Side-chain swaps in a nanobody against a TusA family sulfurtransferase

The starting design is a 115-residue nanobody (VHH) directed at a sulfurtransferase of the TusA family from Reinekea. The target sequence may represent just one domain of that protein.

Target sequence: MSVHQNHTEQESRLRIDTKTMRCPMPLLKLKMALSQCQVGTCIELEATDAGSKKDIPAYIELTKHRLVEQRDADGVYTFCIIKGE

Starting nanobody: QVQLQESGGGLVQAGGSLRLSCAASGSISSNGVITWYRQAPGKQREWVATMVDAGFIIYASSVEGRFTLSRDNAKNTVYLQMNSLKPEDTAVYYCNLLQNFQLYWGQGTQVTVSS

Computed backbone of the complex, before any changes:
Amino acid sequence: MSVHQNHTEQESRLRIDTKTMRCPMPLLKLKMALSQCQVGTCIELEATDAGSKKDIPAYIELTKHRLVEQRDADGVYTFCIIKGE
Amino acid sequence: QVQLQESGGGLVQAGGSLRLSCAASGSISSNGVITWYRQAPGKQREWVATMVDAGFIIYASSVEGRFTLSRDNAKNTVYLQMNSLKPEDTAVYYCNLLQNFQLYWGQGTQVTVSS
């Protein structure tokens, strides 16, 4: 196995790039990914859509998933969510 | 397969109200995502509102506070209540359903708001 030291490293991680998408697509991509992955998977999602900044945390709060990190760097919002039960 | 049918469109004066319905031929699951889009002649299709699941609804800023999504599980029907309508709300309104990795579209219903 060749390791290239990028975002494709082993462990239950899934990366979703929605930087070119507008509402409602970042949230819908997140919901679809959550439906397809195992409990404990860490999803890292990037978005630039301003609506996603409030909508993603608000949605996750109503679920059993956990928003464990949220960053805003130069207009790119990054969300790290752990799949729950 | 699910079929969607919109209804409730029509002609209304500015300031008026309409209630659109989106009836599904089969069950809409609790994880099904219902979205309304609209398209005016010569313009790109515009997102209006999404019910992500039964308890979480998001709206485009252009309609927030004026439009309300709701769902009647007994009738497998989603409603878009449109209040304080403006001429710029004139469009064909489409409902779609994302369920089990399949995307279903209705045929659309025309809403015309006169000044």

All structures and binding outcomes here are computed predictions, and none comes from an assay. Residues are numbered sequentially along each chain, not by an antibody scheme.

The nanobody sits on a largely helical patch of the target. In CDR2, F56 rests against target L27, A58, Y59 and L62, while V52 meets target K31 and Y59, D53 meets target Y59, and I58 reaches target P24 and D55. V33 of CDR1 lies against target L28 and K31, and framework W47 covers the target's loop residues C23 and P24. From CDR3, L98 and F101 both touch target M32, with F101 also reaching target Q36. Each mutant is built on the running best and compared with it, beginning with this design.

1. F56L replaces the CDR2 ring that rests against target L27, A58, Y59 and L62. The swap is expected to hurt, and F56 stays. Of those partners, leucine keeps only Y59, although binder A54 now meets target L62. The shorter, branched side chain probably cannot span this broad nonpolar surface.

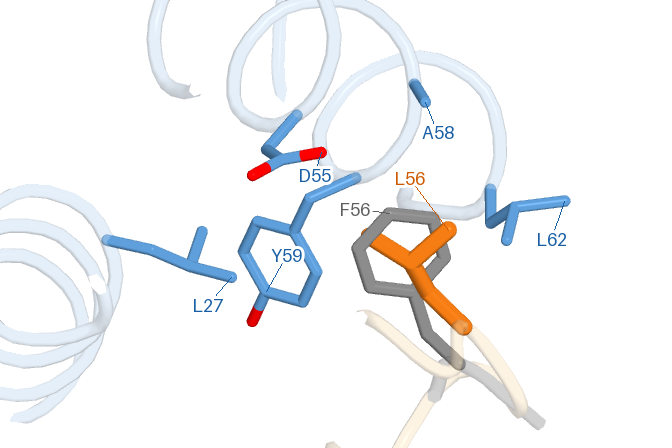
F56L is shown with the old side chain in gray, the new one in orange, and target L27, D55, A58, Y59 and L62 in blue. Throughout, dashed lines are the polar contacts of just the one model drawn; the text counts only contacts that most of the models share.

2. N31D puts a negative charge on a CDR1 residue that only grazes target K31. This is predicted to be helpful, and the mutant becomes the running best. Binder D31 forms a hydrogen bond from its own backbone to target K31. Since the carboxylate does not make that bond, its role may be to attract the lysine or to settle the loop beside it.

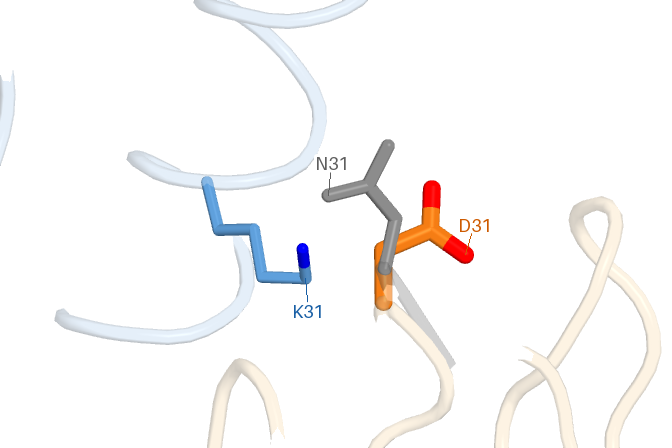
The binder's N31D swap is shown beside target K31.

3. G32N adds a side chain at a CDR1 position with no lasting target contact. It is predicted to be harmless but brings no gain, so it is not kept. Binder N32 just brushes target K31, and binder D31 exchanges its backbone hydrogen bond to that lysine for a salt bridge. Binder D53 loses its hydrogen bond and close contact with target Y59. These changes plausibly cancel.

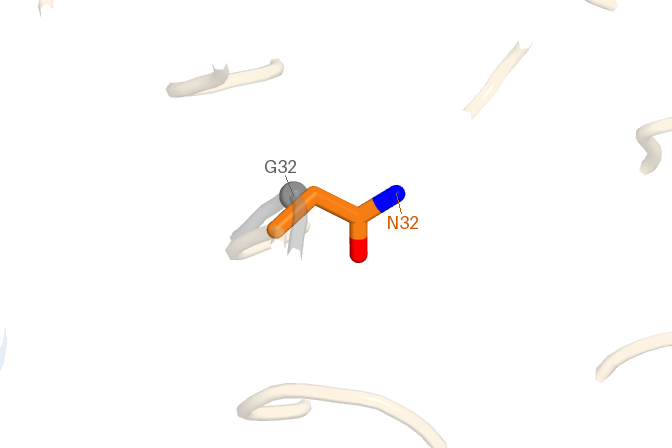
G32N is shown with no target residue near enough to draw.

4. D31R+F56T+L98V alters all three CDRs. Beforehand, D31 bonds through its backbone to target K31, F56 covers target L27, D55, A58, Y59 and L62, and L98 touches target M32. The combination is expected to hurt badly and is dropped. The nanobody can no longer be placed reliably on the target, so there are no new contacts to read. A positive charge near a lysine and smaller side chains at nonpolar contacts could each contribute.

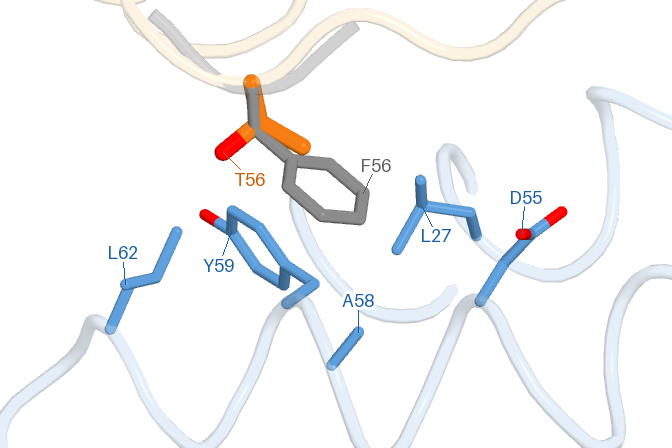
F56T, with the mutant laid onto the earlier design's pose, is shown among target L27, D55, A58, Y59 and L62.

5. D53W+F56Y+I58Y places large aromatic side chains along CDR2. In the running best, D53 has a salt bridge to target K31 and a hydrogen bond to target Y59, F56 covers the patch around that tyrosine, and I58 touches target D55. These swaps are predicted to be very harmful, and none is kept. No dependable binding pose emerges. Crowding and the loss of the acid are reasonable suspects, but their effects cannot be separated.

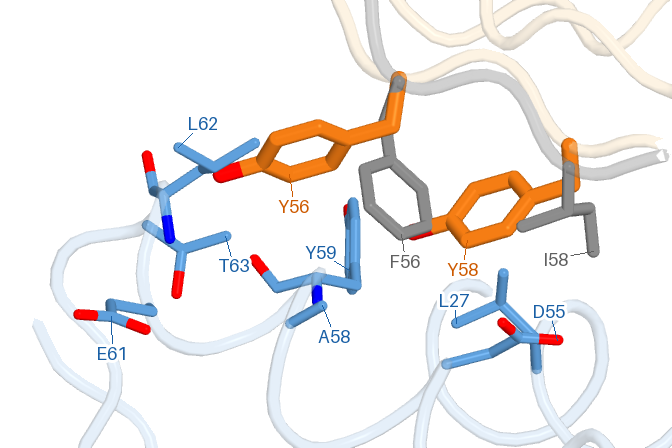
F56Y and I58Y are overlaid on the earlier design's pose, near target L27, D55, A58, Y59, E61, L62 and T63.

6. G32N+G55R+F101Q changes glycines in CDR1 and CDR2, neither in steady contact with the target, and the CDR3 ring that lies against target Q36. Together the swaps are expected to help, and all three enter the running best. Binder R55 donates a hydrogen bond to the backbone of target L62. Q101 lies against target M32 and Q36 and forms hydrogen bonds to target S35 and the M32 backbone, while binder N32 finds no steady partner. Nearby, binder V52 gains contact with target L27 and trades its packing against target K31 for a backbone hydrogen bond, and binder D53 loses its salt bridge and hydrogen bond. The new polar bonds may explain the gain, but this mutant alone cannot assign credit.

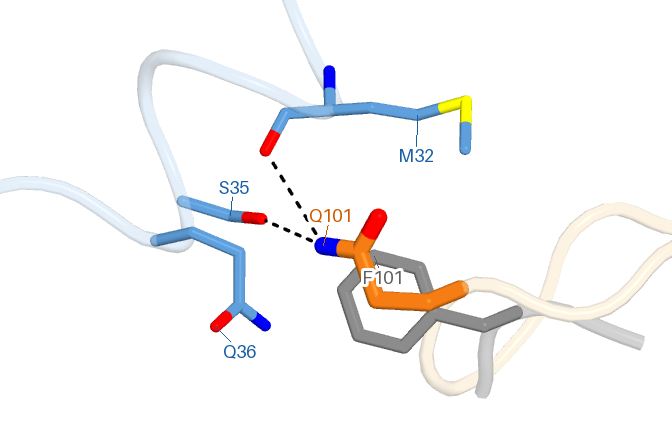
F101Q is shown with target M32, S35 and Q36.

7. N100R introduces a long, positive side chain at a CDR3 position that has no regular partner on the target. The predicted effect is neutral, and N100 remains. Arginine finds no partner either, which suggests that it stays in solvent.

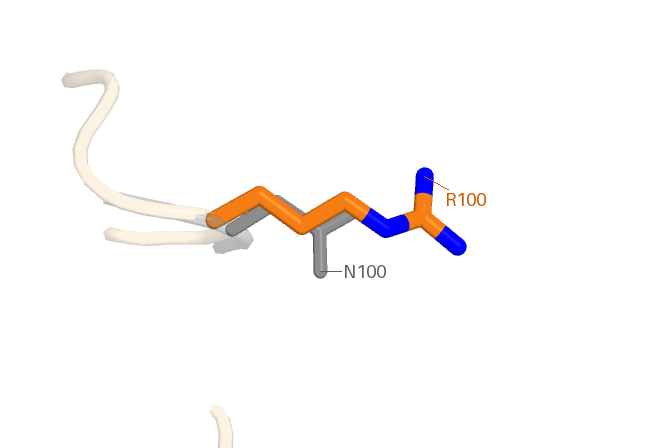
N100R is shown without target residues, as none lies close enough.

8. Q101F restores the original ring in place of the glutamine that engages target M32, S35 and Q36. The reversal is predicted to be harmless, and with no gain the running best keeps Q101. Phenylalanine still touches target M32 and Q36 but makes no hydrogen bonds, so those bonds appear dispensable. Because G32N alone is also neutral, G55R becomes the likeliest source of the gain in mutant 6, although it may act together with N32.

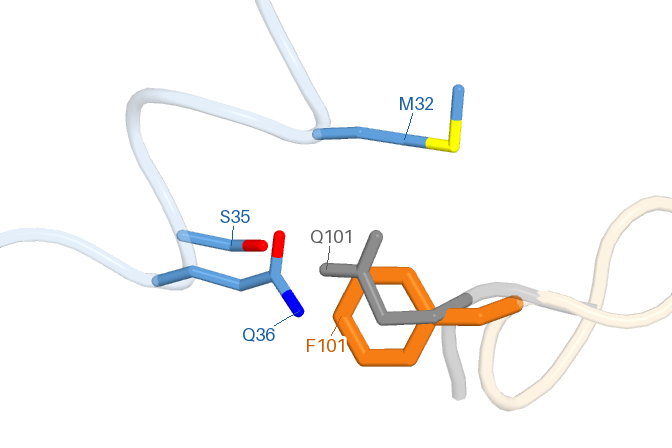
Q101F is shown beside target M32, S35 and Q36.

9. T35G+F56I+L98R changes a CDR1 threonine that skims target P24, the ring over the target's Y59 patch, and the leucine against target M32. This mutant is expected to hurt severely and is discarded. Its position on the target is too uncertain for contacts to explain the result. A branched residue at binder position 56 may repeat leucine's shortcoming, and arginine may be a poor neighbor for the target's methionine.

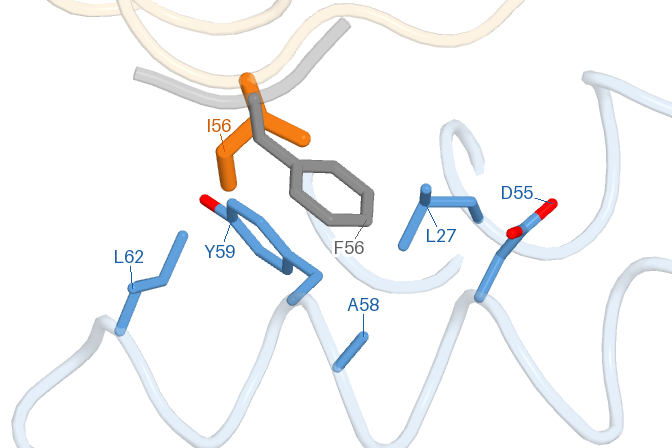
F56I, superimposed on the earlier design's pose, is shown with target L27, D55, A58, Y59 and L62.

10. V33T+V52I+Q101F makes one swap in each CDR. V33 touches target L28 and K31, V52 touches target L27 and Y59 and bonds through its backbone to target K31, and Q101 engages target M32, S35 and Q36. The set is predicted to be very harmful and is not carried forward. T33 keeps only target L28, I52 meets target L27, L28, K31 and Y59, and F101 sits as in mutant 8. Binder D53 even regains its salt bridge and hydrogen bond. Since Q101F alone is neutral, suspicion falls on one or both valine swaps: threonine brings a hydroxyl to a nonpolar contact, and isoleucine may crowd it.

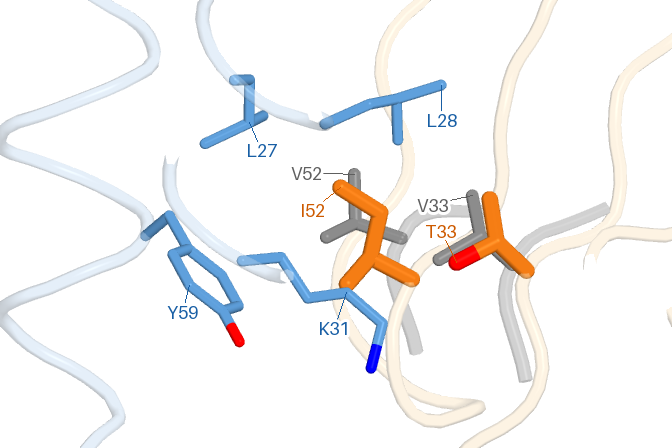
V52I and V33T are shown with target L27, L28, K31 and Y59.

11. D53N removes the charge from a CDR2 residue that now has only glancing contact with target K31 and Y59. It is expected to hurt greatly, so D53 stays. Asparagine makes the same light contacts, but binder R55 loses its hydrogen bond to the backbone of target L62. The local contacts do not explain so large a drop. The acid may matter through attraction to target K31, or by helping to position R55.

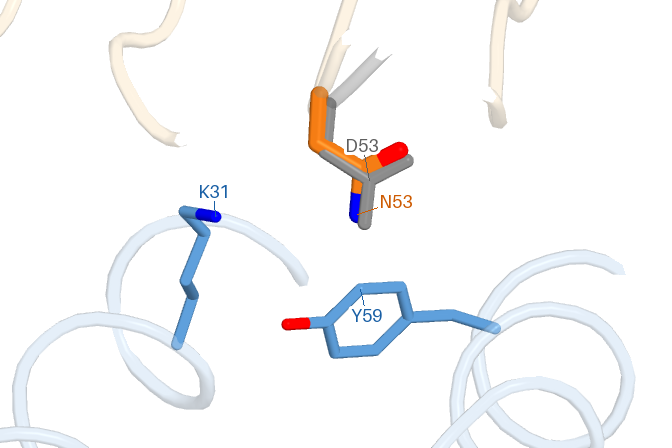
D53N is shown beside target K31 and Y59.

12. T35V+V52A+F56Q replaces the threonine that skims target P24, the valine that engages target L27, K31 and Y59, and the ring over the target's Y59 patch. Predicted to be very harmful, it leaves the running best unchanged. The complex has no trustworthy pose. Shrinking binder position 52 while making position 56 polar might strip away much of CDR2's nonpolar contact, though no swap is isolated here.

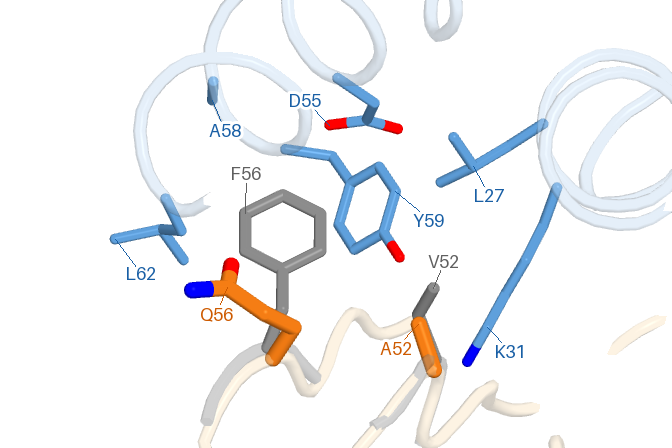
F56Q and V52A are laid onto the earlier design's pose, with target L27, K31, D55, A58, Y59 and L62.

13. A54Y+F56M enlarges a CDR2 alanine with no steady contact and replaces the ring that covers target L27, D55, A58, Y59 and L62. The pair is expected to hurt and is set aside. Y54 gains no partner, while M56 keeps all of the ring's partners except L27. Binder V52 also loses target L27. Binder D31 and V52 give up their backbone hydrogen bonds to target K31, which instead lies against V52 and forms salt bridges with D31 and D53. This rearrangement may be the cost, and either swap could cause it.

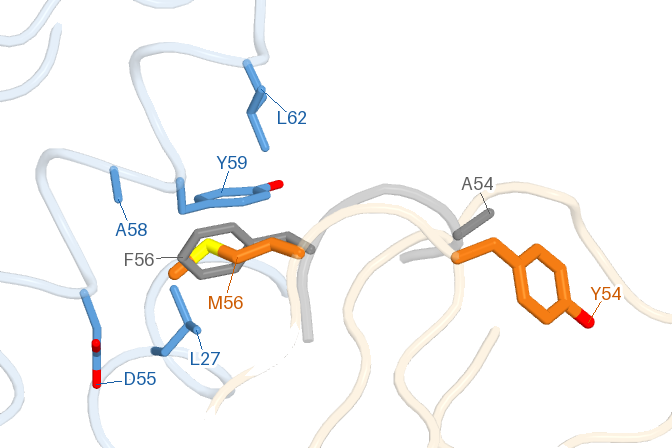
F56M and A54Y are shown with target L27, D55, A58, Y59 and L62.

14. D31L puts a nonpolar side chain on the CDR1 residue whose backbone bonds to target K31. The swap is predicted to be harmful, and D31 is retained. Leucine makes no lasting contact. The hydrogen bonds from binder V52 to target K31 and from Q101 to the backbone of target M32 also disappear, as does the contact of I58 with target D55. Together with mutant 2, this suggests that aspartate here helps seat the nanobody as a whole.

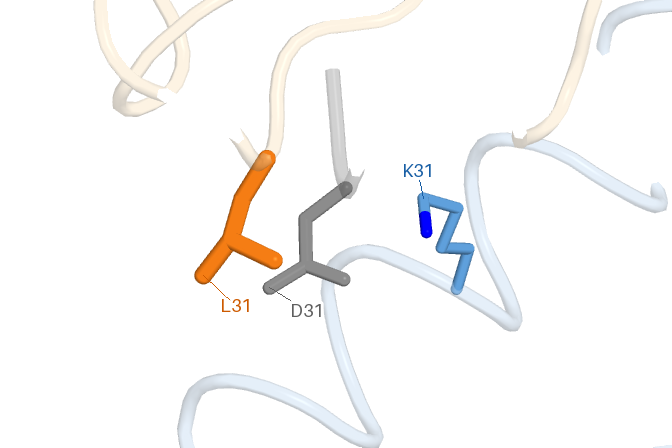
The binder's D31L swap is shown near target K31.

15. T50Q lengthens a CDR2 residue that lies against P24 in the target's loop. This is expected to hurt a great deal, and T50 stays. Glutamine still touches that proline, while binder V52 gains contact with target K31 and binder L98 with target L28. Nothing in these contacts accounts for the drop. One possibility is that the space suits a short side chain and accepts a longer one only with strain.

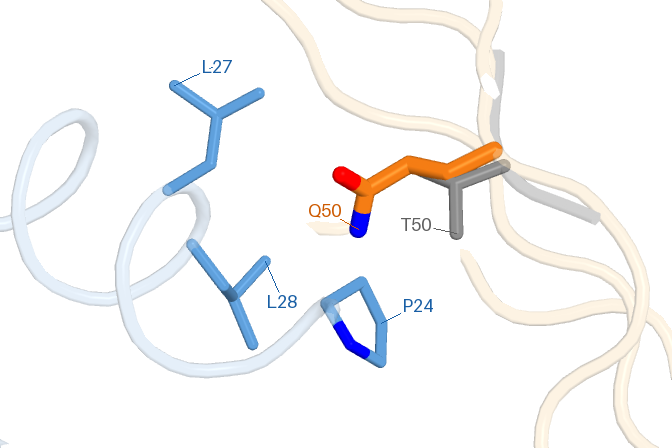
T50Q is shown with target P24, L27 and L28.

16. D31E+T50Y extends the acid whose backbone bonds to target K31 and replaces the threonine against target P24 with a ring. The mutant is predicted to be very harmful and is dropped. E31 only grazes the lysine. Y50 spreads over target C23, P24 and L27 and forms a hydrogen bond to target D55. Binder D53 re-engages target K31 and Y59, but V52 loses target L27 and its backbone bond to target K31. As in mutant 15, bulk at position 50 may disturb the fit despite adding contacts, although D31E could share the blame.

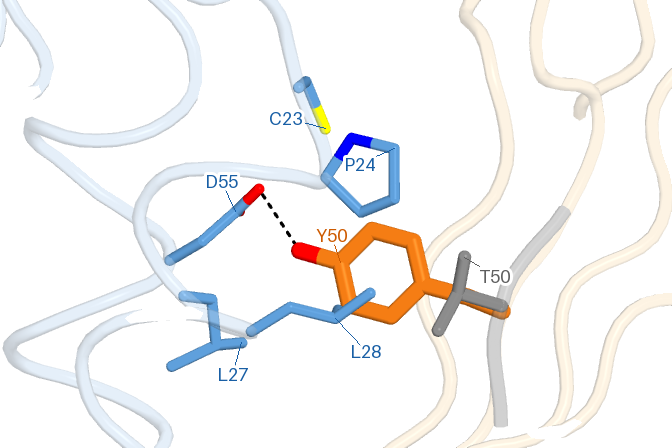
T50Y is shown among target C23, P24, L27, L28 and D55.

17. F56M+L103W replaces the ring over target L27, D55, A58, Y59 and L62, along with a CDR3 leucine that has no steady contact. The pair is expected to help and becomes the running best. M56 again keeps all of those partners but L27, while W103 reaches target M25, L28 and M32. The broad indole suits this nonpolar surface and is a plausible source of the gain. Neither swap is tested alone, however, so methionine's own effect remains unknown.

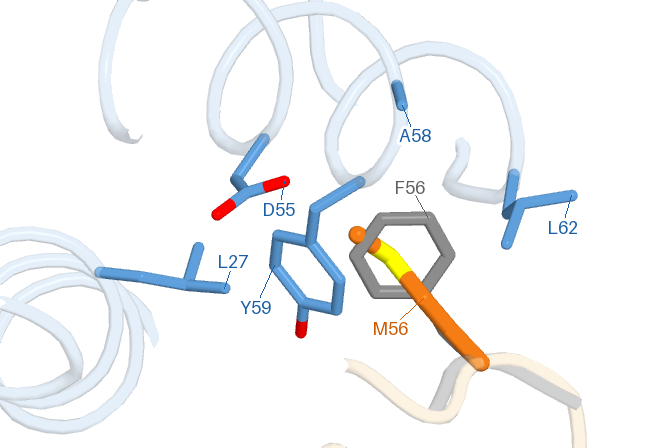
F56M is shown with target L27, D55, A58, Y59 and L62.

The best design overall is mutant 17, which carries N31D+G32N+G55R+F56M+F101Q+L103W. It is predicted to be a far better binder than the starting design, and its interface is modelled with confidence.

Final nanobody: QVQLQESGGGLVQAGGSLRLSCAASGSISSDNVITWYRQAPGKQREWVATMVDARMIIYASSVEGRFTLSRDNAKNTVYLQMNSLKPEDTAVYYCNLLQNQQWYWGQGTQVTVSS

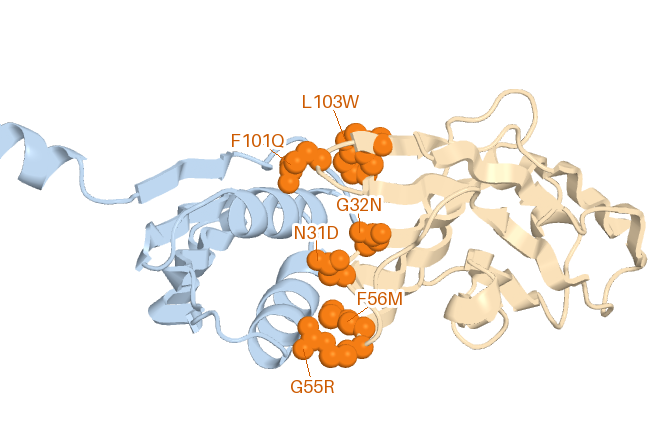
The whole final complex is shown with the target in pale blue, the binder in pale orange, and the side chains that differ from the start as orange spheres.

Against this target, the predictions favor broad nonpolar coverage of the helical surface. Binder position 56 needs enough reach to span target A58, Y59 and L62, supplied by phenylalanine or, alongside W103, by methionine. In CDR3, W103 and L98 cover the surface formed by target M25, L28 and M32. Valines at binder positions 33 and 52 fit around target L27, L28, K31 and Y59, while W47 covers the target's loop and I58 meets target D55.

Among polar residues, the predictions favor aspartate at binder positions 31 and 53, near target K31, and probably arginine at position 55, within reach of the backbone of target L62. Binder position 101 accepts glutamine or phenylalanine, and positions 32 and 100 tolerate the swaps tried. The predictions argue against neutralizing either aspartate, enlarging T50 or putting leucine at position 56, and they counsel caution in changing several of the central nonpolar contacts at once.